A glutamate on one of the target's strands stands out in this site, because the starting nanobody reaches it from both its framework and its CDR3 loop. The target is a DUF2344 domain-containing protein from Bacillota, and the sequence shown may be a single domain of it.

Target sequence: MIIRVKFTKKNYLKYISHLDLMRLFQRAFRRGHIPIKYSGGFNPQPKFSIANPLALGIESIEEYMDIDLYKKISTKDFIEIMNKELPDGIRILEAKYTEDKRSISSLISWSYYEIKFTAKKLNNKDEFQDLIGEWLKEDKIIIKKIRRKGNKITERDQDIKSFIGNIVIKDFSSKEDANTESVVRIDCLLKAGDKGNLKPTDFLDAMEKYLDVGIDFDTVEIKRLELFAEEKGRILSPM

Starting nanobody: EVQLVESGGGVVQPGGSLRLSCVASRIDFSSYVFAWYRQTPGNQRDWLATIFENGQTLYADSVKGRFTVSRDNAKNTVYLQMNSLRPEDTALYYCRDTSTGYWGQGTLVTVSS

Predicted starting complex, target first:
């Protein structure tokens, strides 16, 4: 039976790898005596999966995981037990048994991000809004994807126009006496999952290439706020 | 910690109208993004509408033209005006603060003759 779980990845824990996050959950399952199923064979592995793995250094208030249990426990007890064993910054917020045959990984279709950065060539919010508007009028937005398989390096163009849902300027403030520099905070909806995936860093690279606003990539802070499923034109919370 | 309280649900006939409210506390309301969802038993929460801090709005196709989301920053309140209600609009309606991920408790809307 599948329990579907919403959790956070915050504070210094945003800097642990996906593999380390998996190990952290495995330890929590063991210490909490969670009745998780294991794979067969000589090296059994606990059966759980984390949807749309979060890139290193990105904070999130909404990550999802499916866990395959051999024994039903109350969702209240599951949350309480797990939160006792999890480090600060990773909290189970919600848990629900699901009859959905699709994995949480296959359900996720969109990621919603907040991105904060300094723009060294931009001091006017309306100018930024206009530049974004002109960018999104383009028929195509092409990025170069580099793939490495062993010794093979290939490069291909990818059109990401349909991978950008919307962009909203949340905050805009000009820095002190630097009349060309601003601190900017945006929300953006970016395609996620098997039918297309746009990393927020690739999105920012594409935006800077077109807008030329002087994004200082050393100042970029990214937070994932929401993940969505999509089904027959409906946008759904994964739970 | 954010606290969201929905109200305004009730029973209404098909073709009728209803206005839902969501009062938010413990936040700088004017800088937060809010969304409305609905849920029927055994189903996931359907996204309906989002209102951004700058007043920009987005709607799901199923409610576009019938539902209107709005905000009153002076009252820390988000509204969902629902017109031309149909039996399939019967659901538990939730407000969500998308900036922090917190949900309200929901308010029930029943559309029946």
């Amino acid at each position: 039976m599948i329990i579907r779980v919403k959790f956070t990845k915050k504070n210094y824990l945003k800097y642990i790898s996906h593999l380390d996050l998996m190990r952290l959950f495995q330890r929590a399952f063991r210490r909490g005596h969670i009745p998780i199923k294991y794979s067969g064979g000589f090296n059994p592995q606990p059966k759980f999966s984390i949807a749309n793995p979060l890139a290193l250094g990105i904070e999130s208030i909404e990550e999802y995981m499916d866990i395959d249990l051999y024994k039903k426990i109350s969702t209240k007890d599951f949350i309480e037990i797990m939160n006792k064993e999890l480090p600060d910054g990773i909290r189970i917020l919600e848990a629900k048994y699901t009859e959905d045959k699709r994995s949480i990984s296959s359900l996720i279709s969109w990621s919603y991000y907040e991105i904060k950065f300094t723009a060294k060539k931009l001091n006017n919010k309306d100018e930024f809004q206009d530049l974004i508007g002109e960018w999104l009028k383009e028929d195509k937005i092409i990025i170069k994807k580099i793939r490495r398989k062993g010794n093979k390096i290939t490069e291909r163009d990818q059109d990401i126009k349909s991978f950008i849902g919307n962009i909203v300027i949340k905050d805009f403030s000009s820095k002190e006496d630097a009349n060309t520099e601003s601190v900017v905070r945006i929300d953006c909806l970016l395609k996620a999952g098997d039918k297309g995936n746009l990393k927020p860093t690739d999105f920012l690279d594409a935006m800077e290439k077109y807008l030329d606003v002087g994004i200082d990539f050393d100042t970029v802070e990214i937070k994932r706020l929401e993940l969505f499923a999509e089904e027959k034109g409906r946008i759904l919370s994964p739970m | 910690e954010v606290q969201l309280v929905e109200s305004g649900g009730g029973v209404v006939q098909p073709g009728g109208s209803l206005r839902l409210s969501c009062v938010a506390s413990r936040i700088d309301f004017s800088s937060y993004v809010f969304a409305w969802y609905r849920q029927t038993p055994g189903n996931q929460r359907d996204w309906l509408a989002t209102i951004f801090e700058n007043g920009q709005t987005l709607y799901a196709d199923s409610v576009k033209g019938r539902f209107t989301v709005s905000r009153d920053n002076a009252k820390n309140t988000v509204y969902l005006q629902m017109n031309s209600l149909r039996p399939e609009d019967t659901a538990l309606y939730y407000c969500r603060d998308t900036s922090t991920g917190y949900w309200g408790q929901g308010t029930l809307v029943t559309v029946s003759s």

Residues are numbered sequentially along each chain, with no antibody numbering scheme. All structures here, and all verdicts on whether a mutation strengthens or weakens binding, are computed rather than measured.

The glutamate is target Glu226. It accepts a hydrogen bond from binder Tyr37 and forms a salt bridge with binder Arg96, which also pairs with target Glu62. The binder's framework stretch from Gln44 to Trp47 lies along target Arg234 to Pro238, while CDR2 rests on the strand that carries target Val168. Each trial alters the template, meaning the best design so far, and is compared with it.

Trial 1 changes binder Ser99 to Arg in CDR3, where the serine only grazes target Ile61 and Leu225. The mutation is expected to help, and Arg99 enters the template. The arginine makes just a glancing contact with Ile61, so the contacts do not explain the gain.

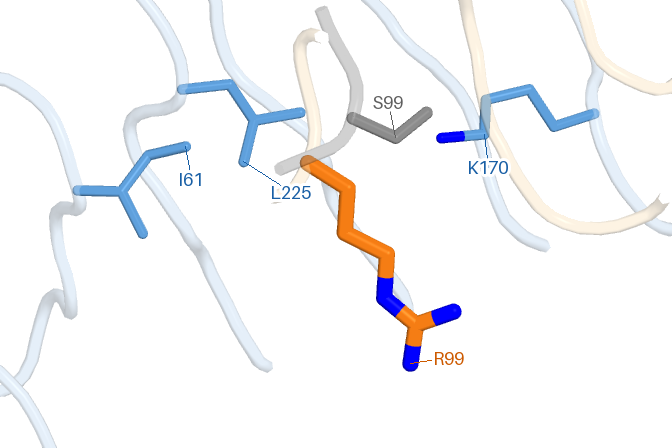
Binder Ser99 to Arg, with the old side chain in gray, the new one in orange, and target Ile61, Lys170 and Leu225 in blue. These views use one predicted model apiece and draw its polar contacts as dashes; a bond that most other predictions lack is treated as absent in the text.

Trial 2 changes binder Glu53 to Leu in CDR2. The glutamate lies against target Lys170 and forms a salt bridge with it. The predicted effect is strongly negative, and Glu53 stays. The variant cannot be placed on the target with confidence. Leucine offers a hydrocarbon surface but no charge, so the likely cost is the loss of an acidic partner for the lysine.

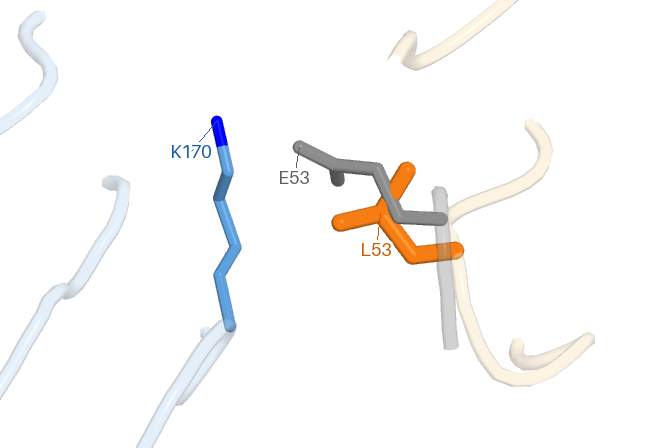
Binder Glu53 to Leu beside target Lys170, with the variant laid onto the template's pose.

Trial 3 takes binder Thr100 to Trp, at a CDR3 position that just brushes target Ile61. The result is a large predicted loss, so the template keeps Thr100. No reliable binding arrangement emerges. The bulky indole may not fit, or it may reshape the loop: a residue that makes little contact does not necessarily have room to grow.

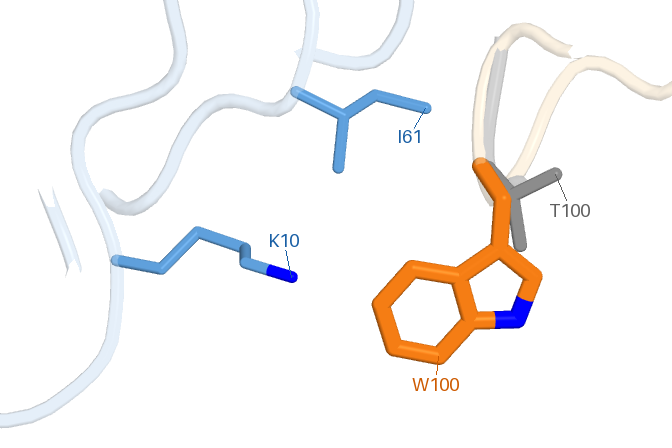
Binder Thr100 to Trp, shown with target Lys10 and Ile61.

Trial 4 changes binder Thr98 to Lys. This CDR3 threonine rests against target Glu226. The mutation is expected to help greatly, and Lys98 is carried forward.

The lysine forms a salt bridge with Glu226 and lies against target Tyr112. Both parts of the side chain probably matter, since its long hydrocarbon stem suits an aromatic neighbour and its charged tip suits a carboxylate. Contacts also shift elsewhere. Binder Gln44 gains packing against target Pro238, and binder Phe52 against target Lys170, while binder Arg96 loses its packing against Glu226 but keeps the salt bridge.

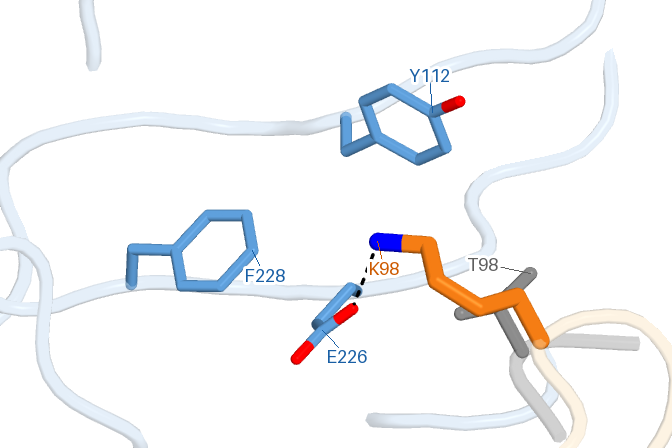
Binder Thr98 to Lys, shown with target Tyr112, Glu226 and Phe228.

Trial 5 changes binder Lys98 to Glu, replacing the side chain that meets target Tyr112 and Glu226. A large predicted loss follows, and Lys98 remains. The modelling gives no dependable complex. Reversing the charge would remove the salt bridge and set one carboxylate beside another, which is the probable cause.

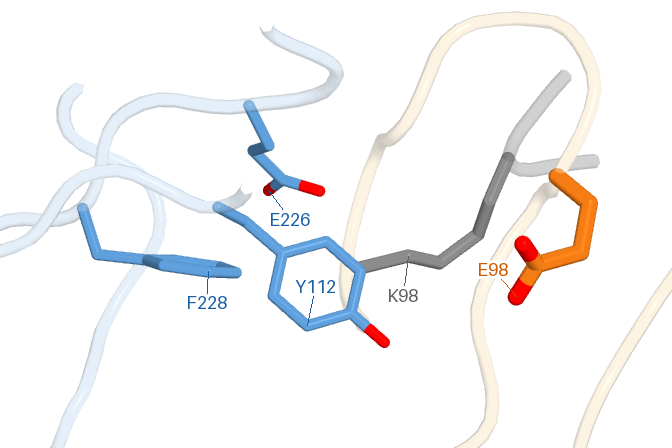
Binder Lys98 to Glu, shown with target Tyr112, Glu226 and Phe228.

Trial 6 takes binder Gln56 to Asp in CDR2, where the glutamine hydrogen bonds to the backbone of target Ile169. This is expected to hurt considerably, and the template is unchanged. The aspartate lacks that bond and only skims target Val168, although binder Gln44 picks up a contact with target Met239. A plausible reading is that a short, charged side chain is costly beside a nonpolar valine when it has no partner to make up for lost water.

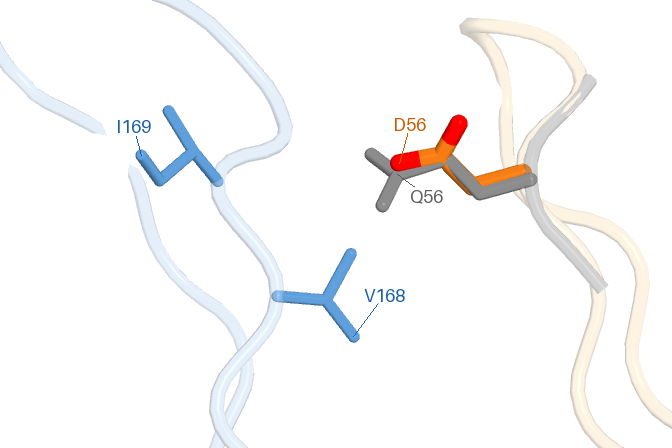
Binder Gln56 to Asp, next to target Val168 and Ile169.

Trial 7 changes binder Phe52 to Tyr. In the template, this CDR2 ring sits against target Val168, Lys170 and Asp187. The predicted effect is negative, so Phe52 is retained. Tyrosine preserves those contacts and adds a hydrogen bond to target Tyr112, so the contacts alone do not account for the loss. Perhaps the new bond fails to repay the cost of stripping water from the hydroxyl.

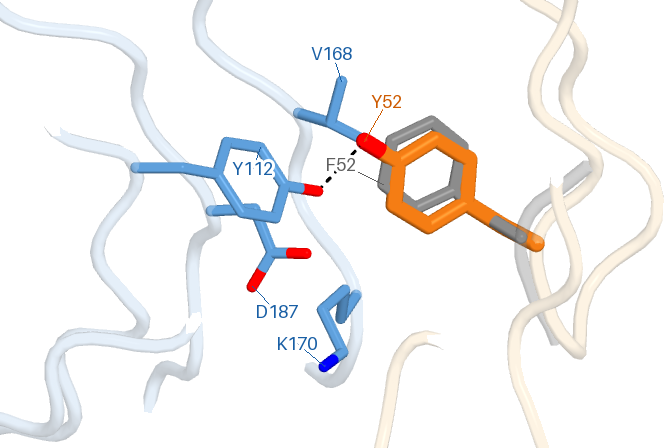
Binder Phe52 to Tyr, among target Tyr112, Val168, Lys170 and Asp187.

Trial 8 combines two binder mutations, Val33 to Thr in CDR1 and Gln56 to Ile in CDR2. The valine leans on target Lys170, and the glutamine bonds to the backbone of target Ile169. Together they give a predicted gain, and both join the template.

Thr33 has only a faint contact with Lys170, while Ile56 gives up the backbone bond and settles against target Val168. A branched nonpolar side chain is a natural match for valine, which would fit the contrast with aspartate in trial 6. Neither mutation is tested alone, however, so the credit belongs to the pair.

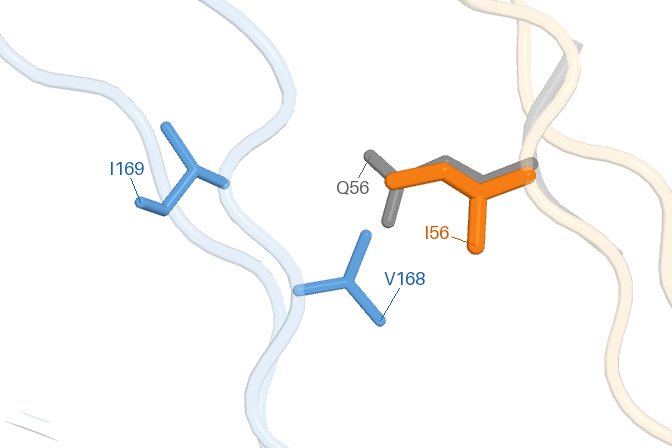
Binder Gln56 to Ile, next to target Val168 and Ile169.

Trial 9 changes binder Glu53 to Trp. In the current template the glutamate still lies against target Lys170, though without a modelled salt bridge. The mutation is expected to hurt badly and is not kept. The variant has no trustworthy placement on the target. Bulk may contribute, but the smaller leucine also fares poorly, which suggests that negative charge near the lysine matters even without a close ion pair.

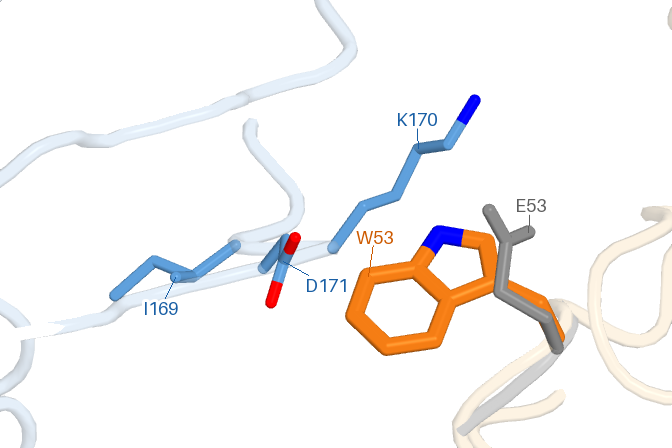
Binder Glu53 to Trp, laid onto the template's pose, with target Ile169, Lys170 and Asp171.

Trial 10 takes binder Lys98 to Leu, at the position that touches target Tyr112 and pairs with target Glu226. The predicted loss is large, and the lysine stays. How this variant would sit on the target is uncertain. Leucine brings no charge repulsion, so the result points to the missing positive charge, and perhaps the shorter reach. Threonine, glutamate and leucine all rank far below lysine here.

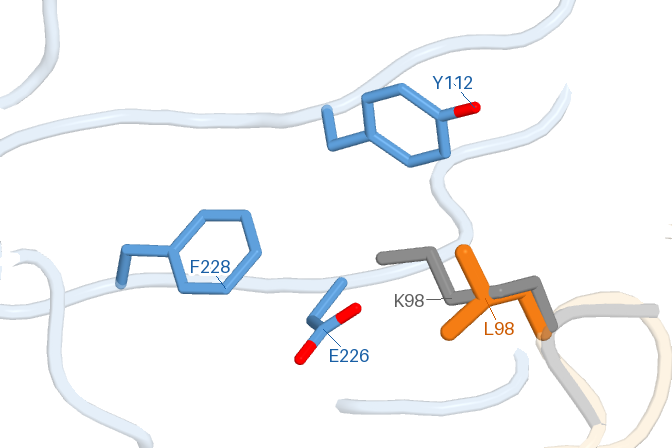
Binder Lys98 to Leu, laid onto the template's pose, with target Tyr112, Glu226 and Phe228.

Trial 11 changes binder Phe52 to Pro, replacing the ring that covers target Val168, Lys170 and Asp187. Its predicted effect is strongly negative, and the template keeps Phe52. No convincing complex is found. Proline probably cannot span the same surface, and its constrained backbone may also distort CDR2.

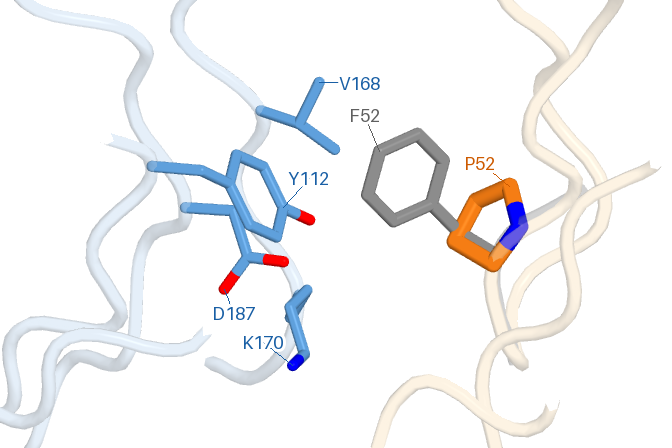
Binder Phe52 to Pro, laid onto the template's pose, with target Tyr112, Val168, Lys170 and Asp187.

Trial 12 changes binder Glu53 to Asp, keeping the charge of the residue against target Lys170 while shortening it by one methylene. This brings a large predicted loss, so Glu53 remains. The aspartate no longer rests on the lysine and instead sits close to target Asp171, a like charge. Charge alone thus seems insufficient, and glutamate's extra length probably lets it reach the lysine while avoiding the neighbouring acid.

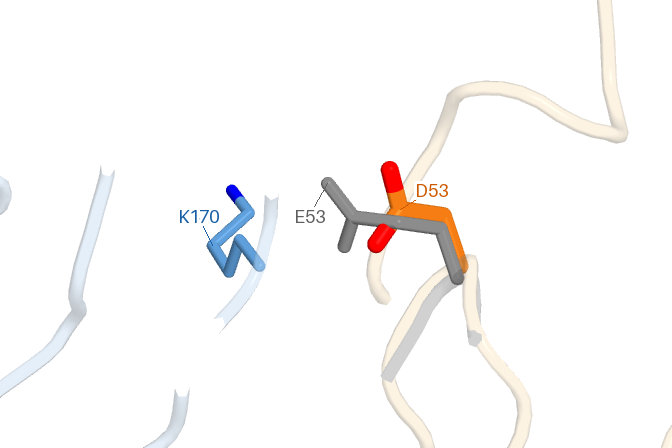
Binder Glu53 to Asp, shown with target Lys170.

Trial 13 pairs binder Phe52 to Asp with binder Thr100 to Ser. The phenylalanine contacts target Val168, Lys170 and Asp187, and the threonine lightly touches target Ile61. The combination is expected to hurt severely, and neither mutation is adopted. There is no reliable model from which to read new contacts. Trading a ring for an acid beside Asp187 is a plausible cause, in line with the other variants at position 52, but the serine's share cannot be separated out.

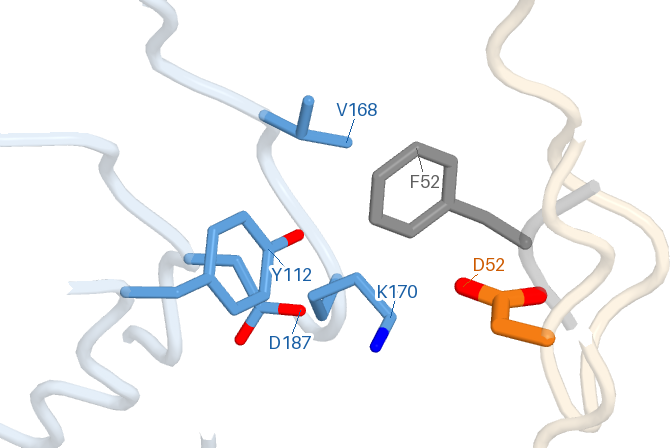
Binder Phe52 to Asp, shown with target Tyr112, Val168, Lys170 and Asp187.

Trial 14 takes binder Glu53 to Tyr, again at the contact with target Lys170. The predicted effect is strongly negative, leaving the template as it is. The variant's position on the target is unresolved. A polar hydroxyl on a rigid ring apparently cannot stand in for a carboxylate on a flexible chain.

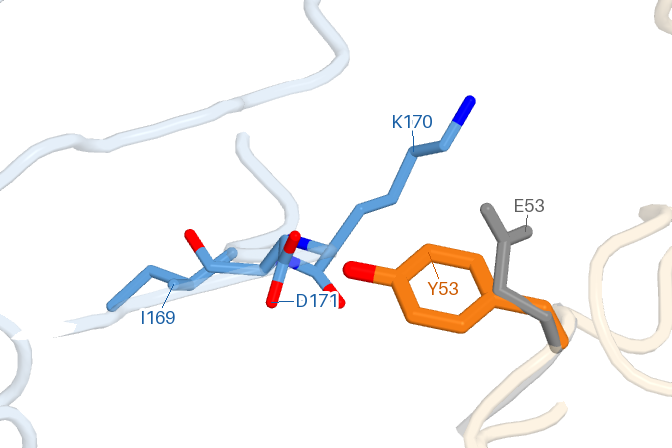
Binder Glu53 to Tyr, laid onto the template's pose, with target Ile169, Lys170 and Asp171.

Trial 15 changes binder Leu58 to Glu in CDR2, where the leucine lies against target Asn166. The outcome is a predicted loss, and Leu58 is kept. Glutamate exchanges that packing for a hydrogen bond to the same asparagine. As with tyrosine at position 52, the added bond may be worth less than the water that the polar group gives up.

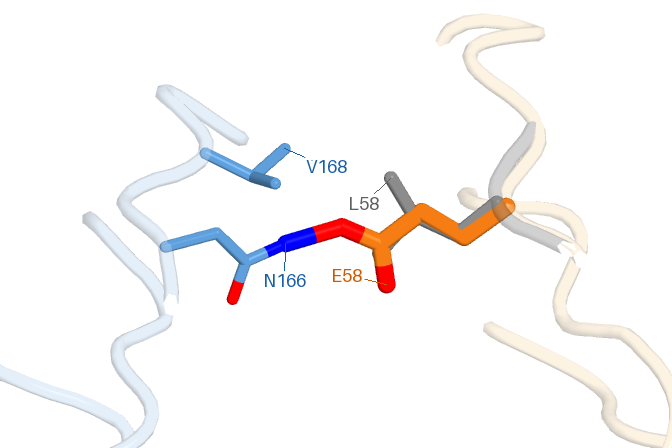
Binder Leu58 to Glu, near target Asn166 and Val168.

The best design of the series is the template from trial 8, which differs from the start by Val33 to Thr, Gln56 to Ile, Thr98 to Lys and Ser99 to Arg. It shows a large predicted gain over the starting nanobody, and its interface is modelled with confidence.

Final nanobody: EVQLVESGGGVVQPGGSLRLSCVASRIDFSSYTFAWYRQTPGNQRDWLATIFENGITLYADSVKGRFTVSRDNAKNTVYLQMNSLRPEDTALYYCRDKRTGYWGQGTLVTVSS

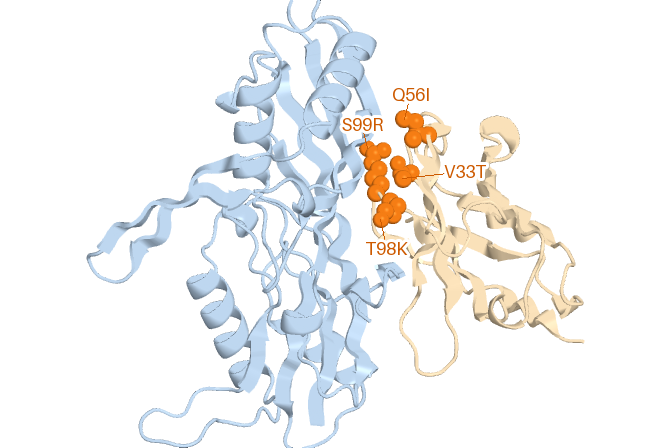
The whole final complex, with the target in pale blue, the binder in pale orange, and the side chains that differ from the start as orange spheres.

Around target Glu226, the predictions favor long, positively charged side chains from CDR3. Binder Lys98 pairs with that glutamate and lies against target Tyr112, alongside the bonds that binder Arg96 and Tyr37 make to the same acid. In the framework, binder Gln44, Arg45 and Trp47 hydrogen bond to the target's backbone between Ile235 and Pro238, and binder Asp46 pairs with target Arg234. These framework residues and Arg96 are never varied, so their importance is inferred from the modelled contacts alone.

Along the target strand from Asn166 to Lys170, the predictions favor a largely nonpolar CDR2 face with one well-placed acid: phenylalanine at binder position 52, glutamate at 53, leucine at 58, and isoleucine at 56, the last supported only together with Thr33. Arginine is preferred to serine at binder position 99, for no evident structural reason. The substitutions to avoid in the binder, on these predictions, are a neutral or acidic residue at 98, an uncharged or shorter one at 53, proline at 52, an acid at 56 or 58, and tryptophan at 100. At positions 52 and 58, nonpolar packing is favored even over a replacement that adds a hydrogen bond.